# Questions at the Surface of a Bacterial Iron-Sulfur Repair Protein

The target is a bacterial folate-dependent protein for Fe/S cluster synthesis and repair in oxidative stress.

Target sequence: MIKRTPILKVSGKDAQSFLQGQLSSDINKIVDEQWQLNTYCQHQGRIIALMWVQKQGDDFYLDFALDLKTVVQNRLQMFALNAEVVFSEVDNQKKSTEEAQVTLATSEKFIPQDLNLDIEEVGVSFTKGCYPGQEVVARVHYLGKPKRRLYRFECDFEVNPLDKLTLEDTTKNVGTVLNQVKSCFFAVLKIAEKDKTLFVNNQPVKLLELANFSS

Starting binder, the first baseline: DLTDKEYAKLYYDQLMFKIQKVKFFARKEKAEGGLTEEDKKEAKKAIKDIREIADMYEKQLKKME

Computed backbone of the complex, before any changes:
Amino acid sequence: MIKRTPILKVSGKDAQSFLQGQLSSDINKIVDEQWQLNTYCQHQGRIIALMWVQKQGDDFYLDFALDLKTVVQNRLQMFALNAEVVFSEVDNQKKSTEEAQVTLATSEKFIPQDLNLDIEEVGVSFTKGCYPGQEVVARVHYLGKPKRRLYRFECDFEVNPLDKLTLEDTTKNVGTVLNQVKSCFFAVLKIAEKDKTLFVNNQPVKLLELANFSS
Amino acid sequence: DLTDKEYAKLYYDQLMFKIQKVKFFARKEKAEGGLTEEDKKEAKKAIKDIREIADMYEKQLKKME
Repeated sequence: MIKRTPILKVSGKDAQSFLQGQLSSDINKIVDEQWQLNTYCQHQGRIIALMWVQKQGDDFYLDFALDLKTVVQNRLQMFALNAEVVFSEVDNQKKSTEEAQVTLATSEKFIPQDLNLDIEEVGVSFTKGCYPGQEVVARVHYLGKPKRRLYRFECDFEVNPLDKLTLEDTTKNVGTVLNQVKSCFFAVLKIAEKDKTLFVNNQPVKLLELANFSS
Repeated sequence: DLTDKEYAKLYYDQLMFKIQKVKFFARKEKAEGGLTEEDKKEAKKAIKDIREIADMYEKQLKKME
């Protein structure tokens, strides 16, 4: 079981309705004290932050990459406008993650479908009201199909965020690394290339499985 | 601290989001033959927000002249 360590608290009379209008999952359906996977997107549907949200009474706790805290807090504050919402810091602790992560380096590079968040609506609701970028997310879901997915890979060498996945004897970028966890890493890859031999920094890597998120 | 360019970008993004909300309700009205009272309230709030954001954006652009 993964232990969540939130870094931002959202409180105030309008906290729930505000977050419902900003995040990709249905905040109104959070079970108290349970973590819900969400994204915070900009208006073109690119993920600013991948986050877990927990409701405790009337307060909401957001767990996402620490290097995004200022960016996320400033943007949410500006989007709050006249809403009765208070943002406060929760104790910052350096944390490691065993899961795929969006950090400052990889922010605004992907849409929710690229991270498998549409599968069983694990991080996106298709039946809720409006949030930033929803039009793009919905269009891919109803009128198109995902072209890229998040996979878990194995390698015995160091990889870094934004490193390219390539095919043999080519510089063609077919995917992008998110983060490494021990001997595995997560990367977004064009689905069409999943059965081909793949390389990072001219060294072969092994695709293991479609990535998932546990709550 | 945000730069003048960063503020301008954020006001633009905020404005685009509120326009998206108005667009959503316009499509709903056409598809369903009307809006609920709650829908009308949300649409009216979005329009009010657009006016406020447009004023903030105009002020920001003047600072950058």

Every structure and every verdict on binding here is computed; no experiment stands behind any of them.

## Helix 1 and helix 2 against the target's loops

Tyr12, on the binder's helix 1, rests its ring against the target's His43. Would the Tyr12 to Arg variant be predicted to bind the target more weakly than the baseline, or more strongly?

More weakly, the prediction says, so Tyr12 stays. Arg12 has no reliably placed contact with the target. The likely reason is the loss of a flat aromatic ring beside His43, replaced by a flexible, charged chain.

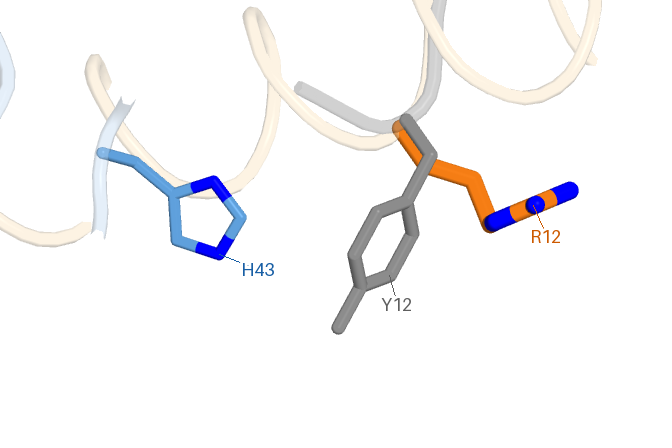
Close-up of Tyr12 to Arg beside the target's His43, with the old side chain in gray, the new one in orange and the target in blue. These views use one predicted model apiece and draw its polar contacts as dashes; only those that persist from model to model count as bonds in the text.

Asp49 is on the binder's helix 2, where it lies against the target's Leu81. Would you expect the Asp49 to Ala mutation to loosen the binder's predicted hold?

Yes, and by a large margin; the baseline keeps Asp49. The prediction can't settle Ala49 against the target. Alanine is shorter and probably reaches Leu81 less well, though that one contact hardly seems enough to explain so large a drop.

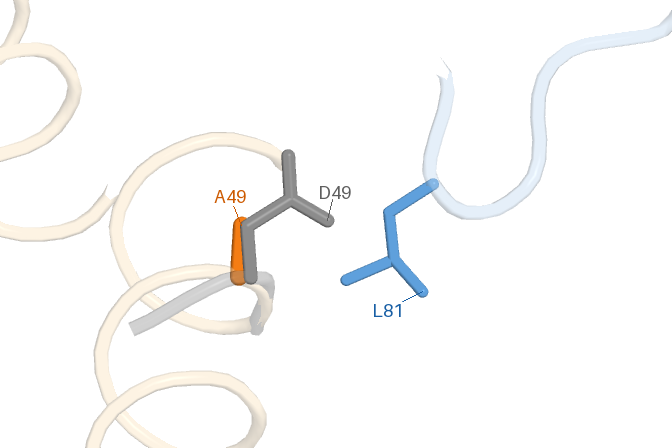
Close-up of Asp49 to Ala, with the target's Leu81.

Gln14, on helix 1, hydrogen-bonds through its side chain to the backbone of the target's Met78 and also touches Phe79. Is the Gln14 to Trp variant predicted to bind more tightly than the baseline does?

No, less tightly, and Gln14 remains. Trp14 ends up without a dependable position at the interface. Tryptophan is far bulkier than glutamine, so crowding is a reasonable guess.

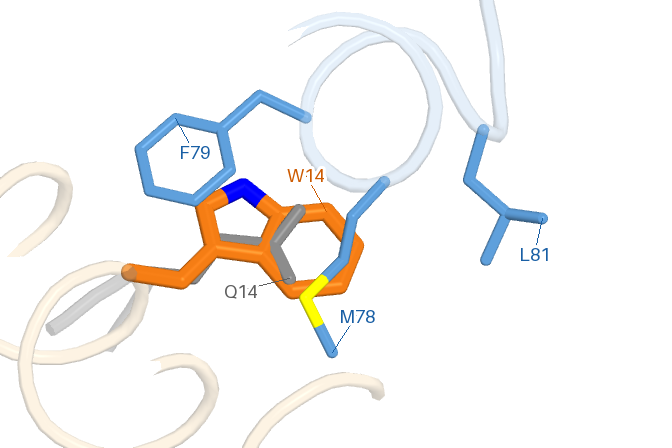
Close-up of Gln14 to Trp, with the target's Met78, Phe79 and Leu81.

Three helix 1 mutations now arrive together: Tyr11 to Ile, Gln20 to Asp and Lys23 to Ala. Tyr11 packs against the target's Met78, Gln20 hydrogen-bonds to the backbone of Tyr131, and Lys23 forms a salt bridge with Glu135. True or false: this variant is predicted to bind less tightly than the baseline?

True; it is predicted to bind less tightly, and none of the three is kept. No replacement makes a contact that can be trusted. Losing the positive charge opposite Glu135 may contribute, but the mutations came as a set and their shares can't be separated.

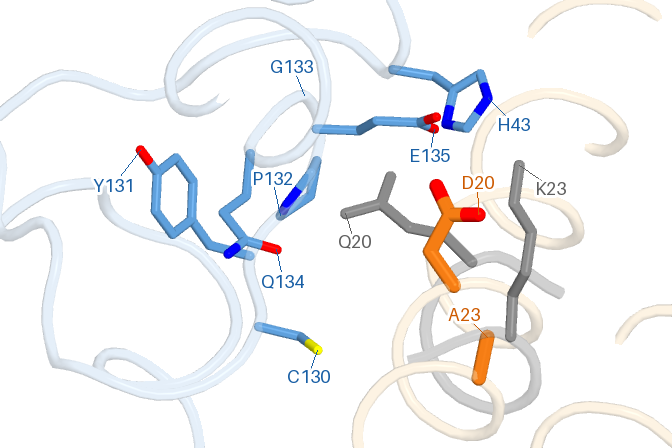
Close-up of Gln20 to Asp and Lys23 to Ala, with the target's His43, Cys130, Tyr131, Pro132, Gly133, Gln134 and Glu135.

## The aromatic and greasy side of helix 1

Phe17 sits midway along helix 1, packed among the target's Phe79, Cys130, Tyr131 and Pro132. Does the Phe17 to Tyr variant still hold onto the target as well as before, by prediction?

Yes, and better, so Tyr17 joins the baseline. The new side chain stays packed on Phe79, Tyr131 and Pro132, gives up Cys130, and gains a hydrogen bond to the backbone of the target's Gly21. Nearby, the binder's Phe24 now touches Gly129 as well. Tyrosine probably helps by keeping the ring while adding a hydroxyl that can hydrogen-bond.

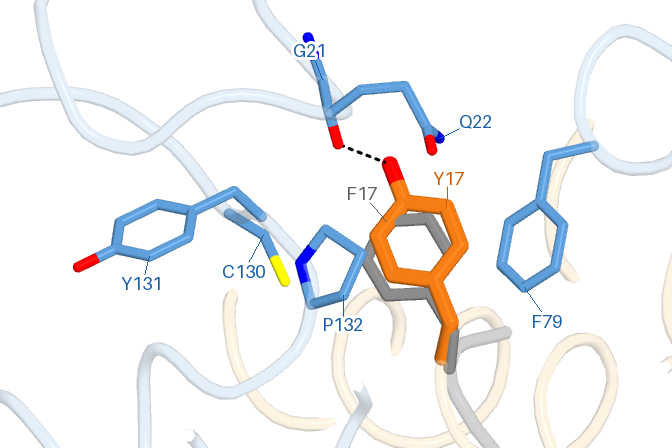
Close-up of Phe17 to Tyr, with the target's Gly21, Gln22, Phe79, Cys130, Tyr131 and Pro132.

Phe24 lies further along helix 1, covering the target's Gly129 and Cys130. Would the Phe24 to Ser variant be predicted to bind more weakly than the baseline, or more strongly?

Much more weakly, so Phe24 stays. Ser24 keeps no lasting contact with the target, although the binder's Gln20 picks up Cys130. Serine is small and polar, and presumably can't replace the surface a phenyl ring covers.

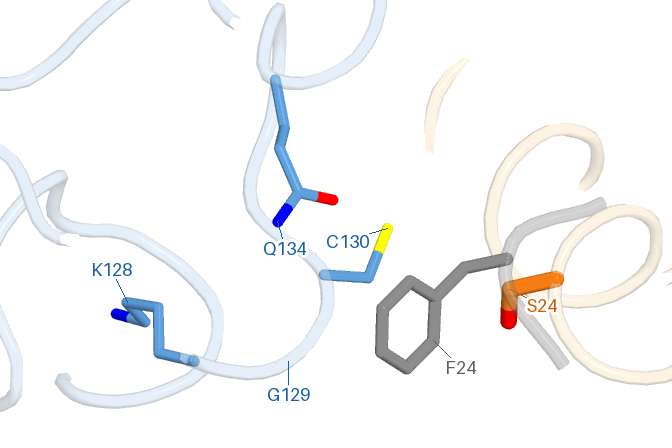
Close-up of Phe24 to Ser, with the target's Lys128, Gly129, Cys130 and Gln134.

Leu10, nearer the start of helix 1, packs on the target's Arg75 and Met78. Would you expect the Leu10 to Phe mutation to loosen the predicted hold?

Yes, severely, and the baseline keeps Leu10. Phe10 can't be placed with any assurance. Both side chains are hydrophobic, so the trouble is more likely the size and shape of the ring than its polarity.

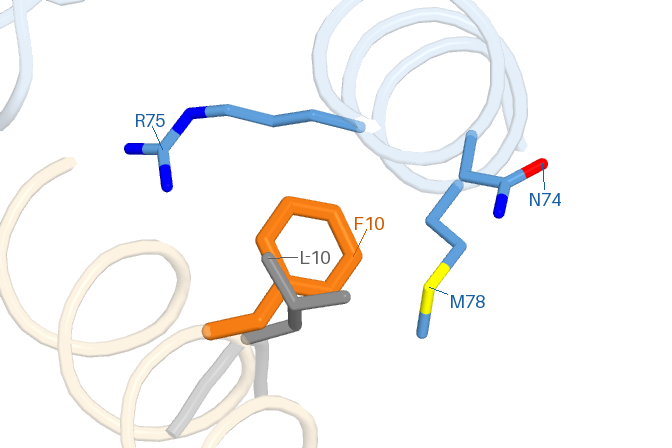
Close-up of Leu10 to Phe, with the target's Asn74, Arg75 and Met78.

## From the leading loop to the helices

Another set of three spans the binder: Leu2 to Asn in the loop before helix 1, Phe24 to Tyr on helix 1, and Met56 to Ala on helix 2. Leu2 only grazes the target's Asn74 and Met78, Phe24 covers Gly129 and Cys130, and Met56 packs on Leu81. Is this variant predicted to bind more tightly than the baseline does?

No, far less tightly, and all three are dropped. None of the new side chains finds a well-defined place on the target. Two of the changes remove hydrophobic bulk, which may matter, but nothing here shows which mutation does the damage.

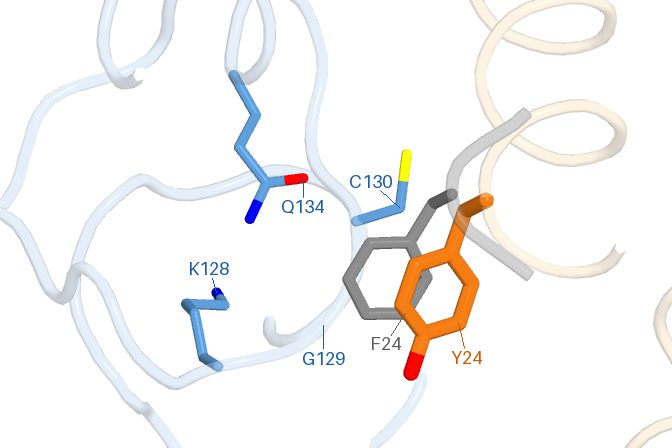
Close-up of Phe24 to Tyr, with the target's Lys128, Gly129, Cys130 and Gln134.

Leu2 is now changed alone, to Ile, starting from the same light touch on the target's Asn74 and Met78. True or false: the Leu2 to Ile variant is predicted to bind less tightly than the baseline?

True, and the gap is large; Leu2 stays. Ile2 packs on Asn74 but no longer reaches Met78, while the binder's Phe24 loses Gly129. Isoleucine is as greasy as leucine and differs only in its branching, so these contacts don't really account for the size of the fall.

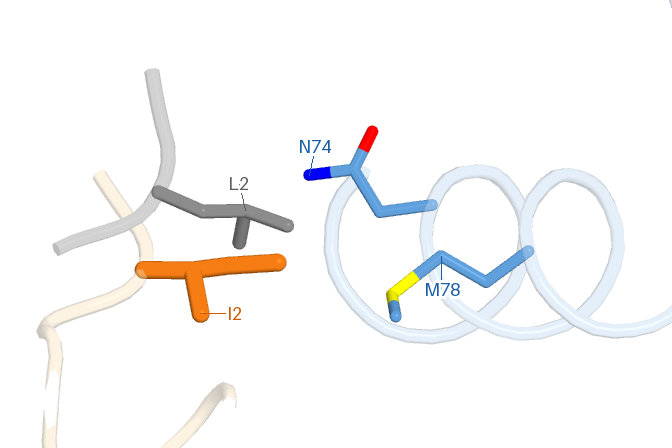
Close-up of Leu2 to Ile, with the target's Asn74 and Met78.

Tyr17 hydrogen-bonds to the backbone of the target's Gly21 and packs on Phe79, Tyr131 and Pro132. Does the Tyr17 to His variant still hold on as well as before, by prediction?

No, it holds on far less well, and Tyr17 remains. His17 has no clear position against the target. Histidine is aromatic too, but its ring is smaller and more polar, which probably suits these largely hydrophobic neighbors less.

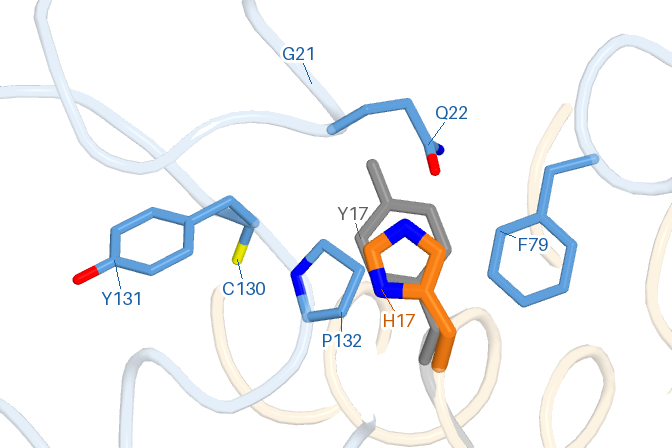
Close-up of Tyr17 to His, with the target's Gly21, Gln22, Phe79, Cys130, Tyr131 and Pro132.

## Polar and charged positions on helix 1

In the current baseline, the side chain of Gln20 hydrogen-bonds to the backbone of the target's His43 and Gly133. Would the Gln20 to Ser variant be predicted to bind more weakly, or more strongly?

More weakly, so Gln20 is retained. Ser20 manages only a faint touch on Cys130 and Glu135. Serine can hydrogen-bond, but it is probably too short to reach the partners glutamine had.

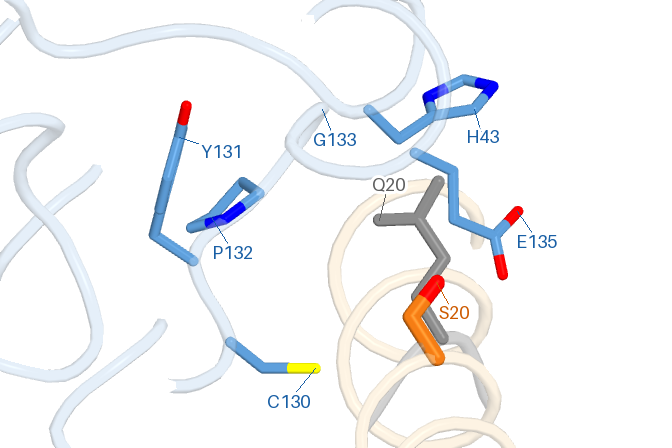
Close-up of Gln20 to Ser, with the target's His43, Cys130, Tyr131, Pro132, Gly133 and Glu135.

Lys23 pairs its positive charge with the target's Glu135. Would you expect the Lys23 to Tyr mutation to loosen the predicted hold?

Yes, it loosens, and Lys23 stays. Tyr23 does pack on Glu135, and the binder's Gln14 and Ile53 both gain contact with Leu81. However, the salt bridge from Lys23 is gone, and so is the one from the binder's Arg27 to the same glutamate. The lost charge pairing likely outweighs the added packing.

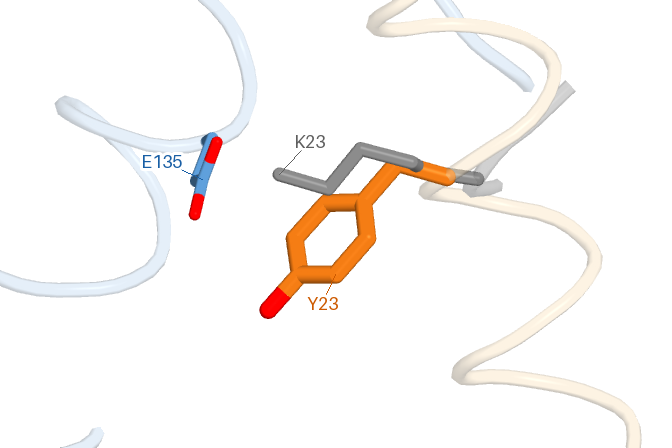
Close-up of Lys23 to Tyr, with the target's Glu135.

Position 14 comes up again, with Gln14 still bonded to the backbone of the target's Met78 and touching Phe79. Is the Gln14 to Met variant predicted to bind more tightly than the baseline does?

Yes, far more tightly, and Met14 enters the baseline. It gives up the hydrogen bond and packs on both Met78 and Phe79. The binder's Asp13 also gains Phe79, and Ile53 gains Leu81. A slim, flexible, hydrophobic chain seems well matched to these greasy neighbors.

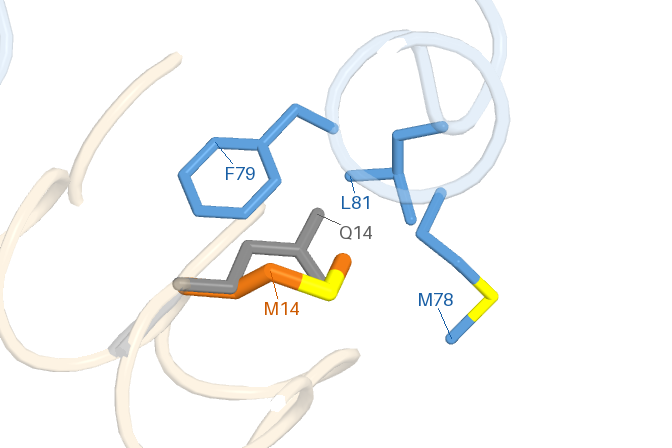
Close-up of Gln14 to Met, with the target's Met78, Phe79 and Leu81.

## Changes spread across the binder

Next come Leu2 to Met, Tyr7 to Lys and Tyr17 to Phe, all at once. Leu2 packs on the target's Asn74, Tyr7 on Met78, and Tyr17 has its bond to Gly21's backbone plus its packing on Phe79, Tyr131 and Pro132. True or false: this variant is predicted to bind less tightly than the baseline?

True, it is less tight, and the baseline is unchanged. Met2 touches Asn74 and Met78, and Phe17 regains Cys130 but loses the hydrogen bond, while Lys7 has no stable contact. Swapping a ring for a charged chain next to Met78 may hurt, as may the lost bond, but the set can't be untangled.

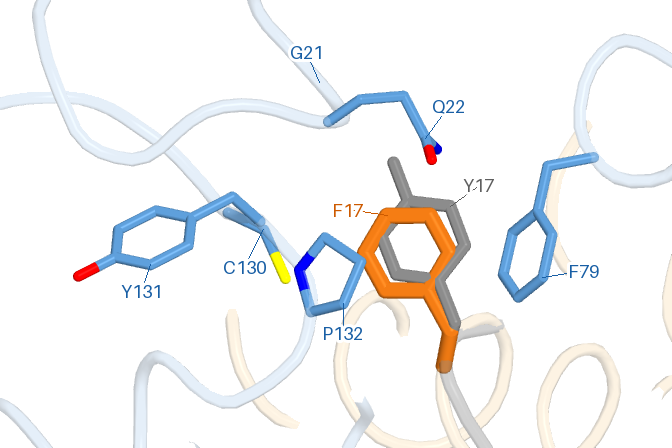
Close-up of Tyr17 to Phe, with the target's Gly21, Gln22, Phe79, Cys130, Tyr131 and Pro132.

Phe24 to Tyr returns, now alongside Lys41 to Ala and Glu52 to Gln on helix 2. Phe24 packs on the target's Gly129 and Cys130, Lys41 touches nothing steadily, and Glu52 packs on Leu81 and hydrogen-bonds to Asn82. Does this variant still hold on as well as before, by prediction?

Yes, and better, so all three are carried forward. Yet the contacts at these positions are the same as before: Tyr24 covers Gly129 and Cys130, Ala41 remains free, and Gln52 keeps both Leu81 and Asn82. The contacts therefore don't explain the gain, and no single mutation can claim it.

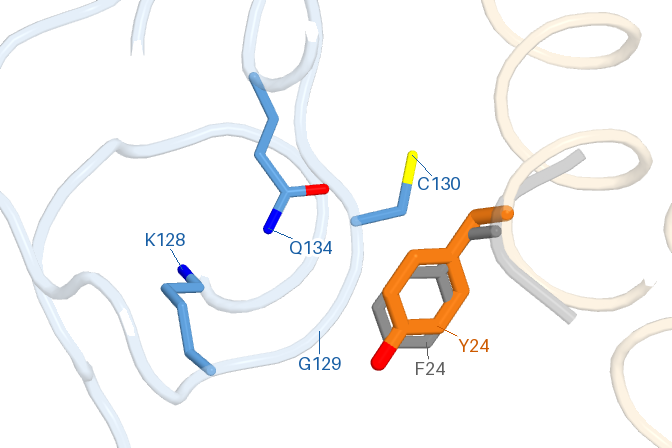
Close-up of Phe24 to Tyr, with the target's Lys128, Gly129, Cys130 and Gln134.

## What this target wants from a binder

This last variant is the best design overall, predicted to bind far better than the starting one. It carries Met14, Tyr17, Tyr24, Ala41 and Gln52.

Final design: DLTDKEYAKLYYDMLMYKIQKVKYFARKEKAEGGLTEEDKAEAKKAIKDIRQIADMYEKQLKKME

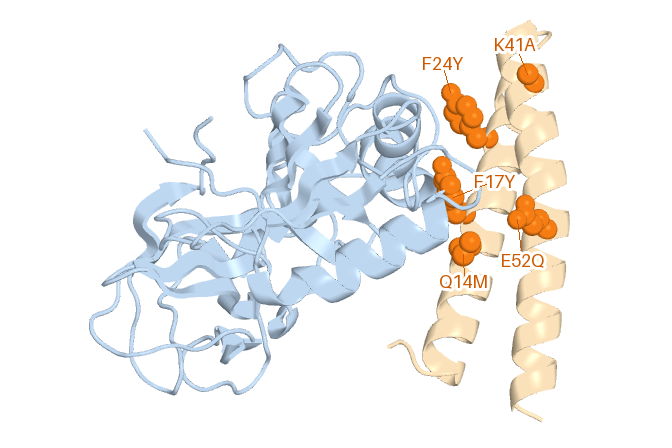
The whole final complex, with the target in pale blue, the binder in pale orange and the side chains that differ from the start as orange spheres.

What do the predictions favor? Mostly a helix 1 with a hydrophobic face for the target's Met78 and Phe79. Leucine is preferred to phenylalanine at position 10, and at position 14 methionine beats glutamine, which beats tryptophan. Position 17 favors tyrosine, which combines packing with a hydrogen bond to Gly21's backbone; histidine does much worse. Position 24 needs an aromatic ring over Gly129 and Cys130. Serine fails there, while tyrosine appears in both a losing and a winning set, so its own effect is open.

Polar positions have narrower demands. Tyrosine is favored over arginine at position 12, near His43. Position 20 favors glutamine, long enough to reach the target's backbone, and position 23 favors lysine, whose charge answers Glu135.

On helix 2, Asp49 is worth keeping beside Leu81, and glutamine at position 52 is compatible with the best design. Leu2 is also best left alone, though the contacts don't say why.

What should a designer avoid? The predictions speak against short side chains where reach or coverage is needed, against bulky rings at positions 10 and 14, and against giving up the positive charge facing Glu135. Tyr7, Tyr11 and Met56 were changed only in losing sets, so keeping them is the cautious choice, not a proven need.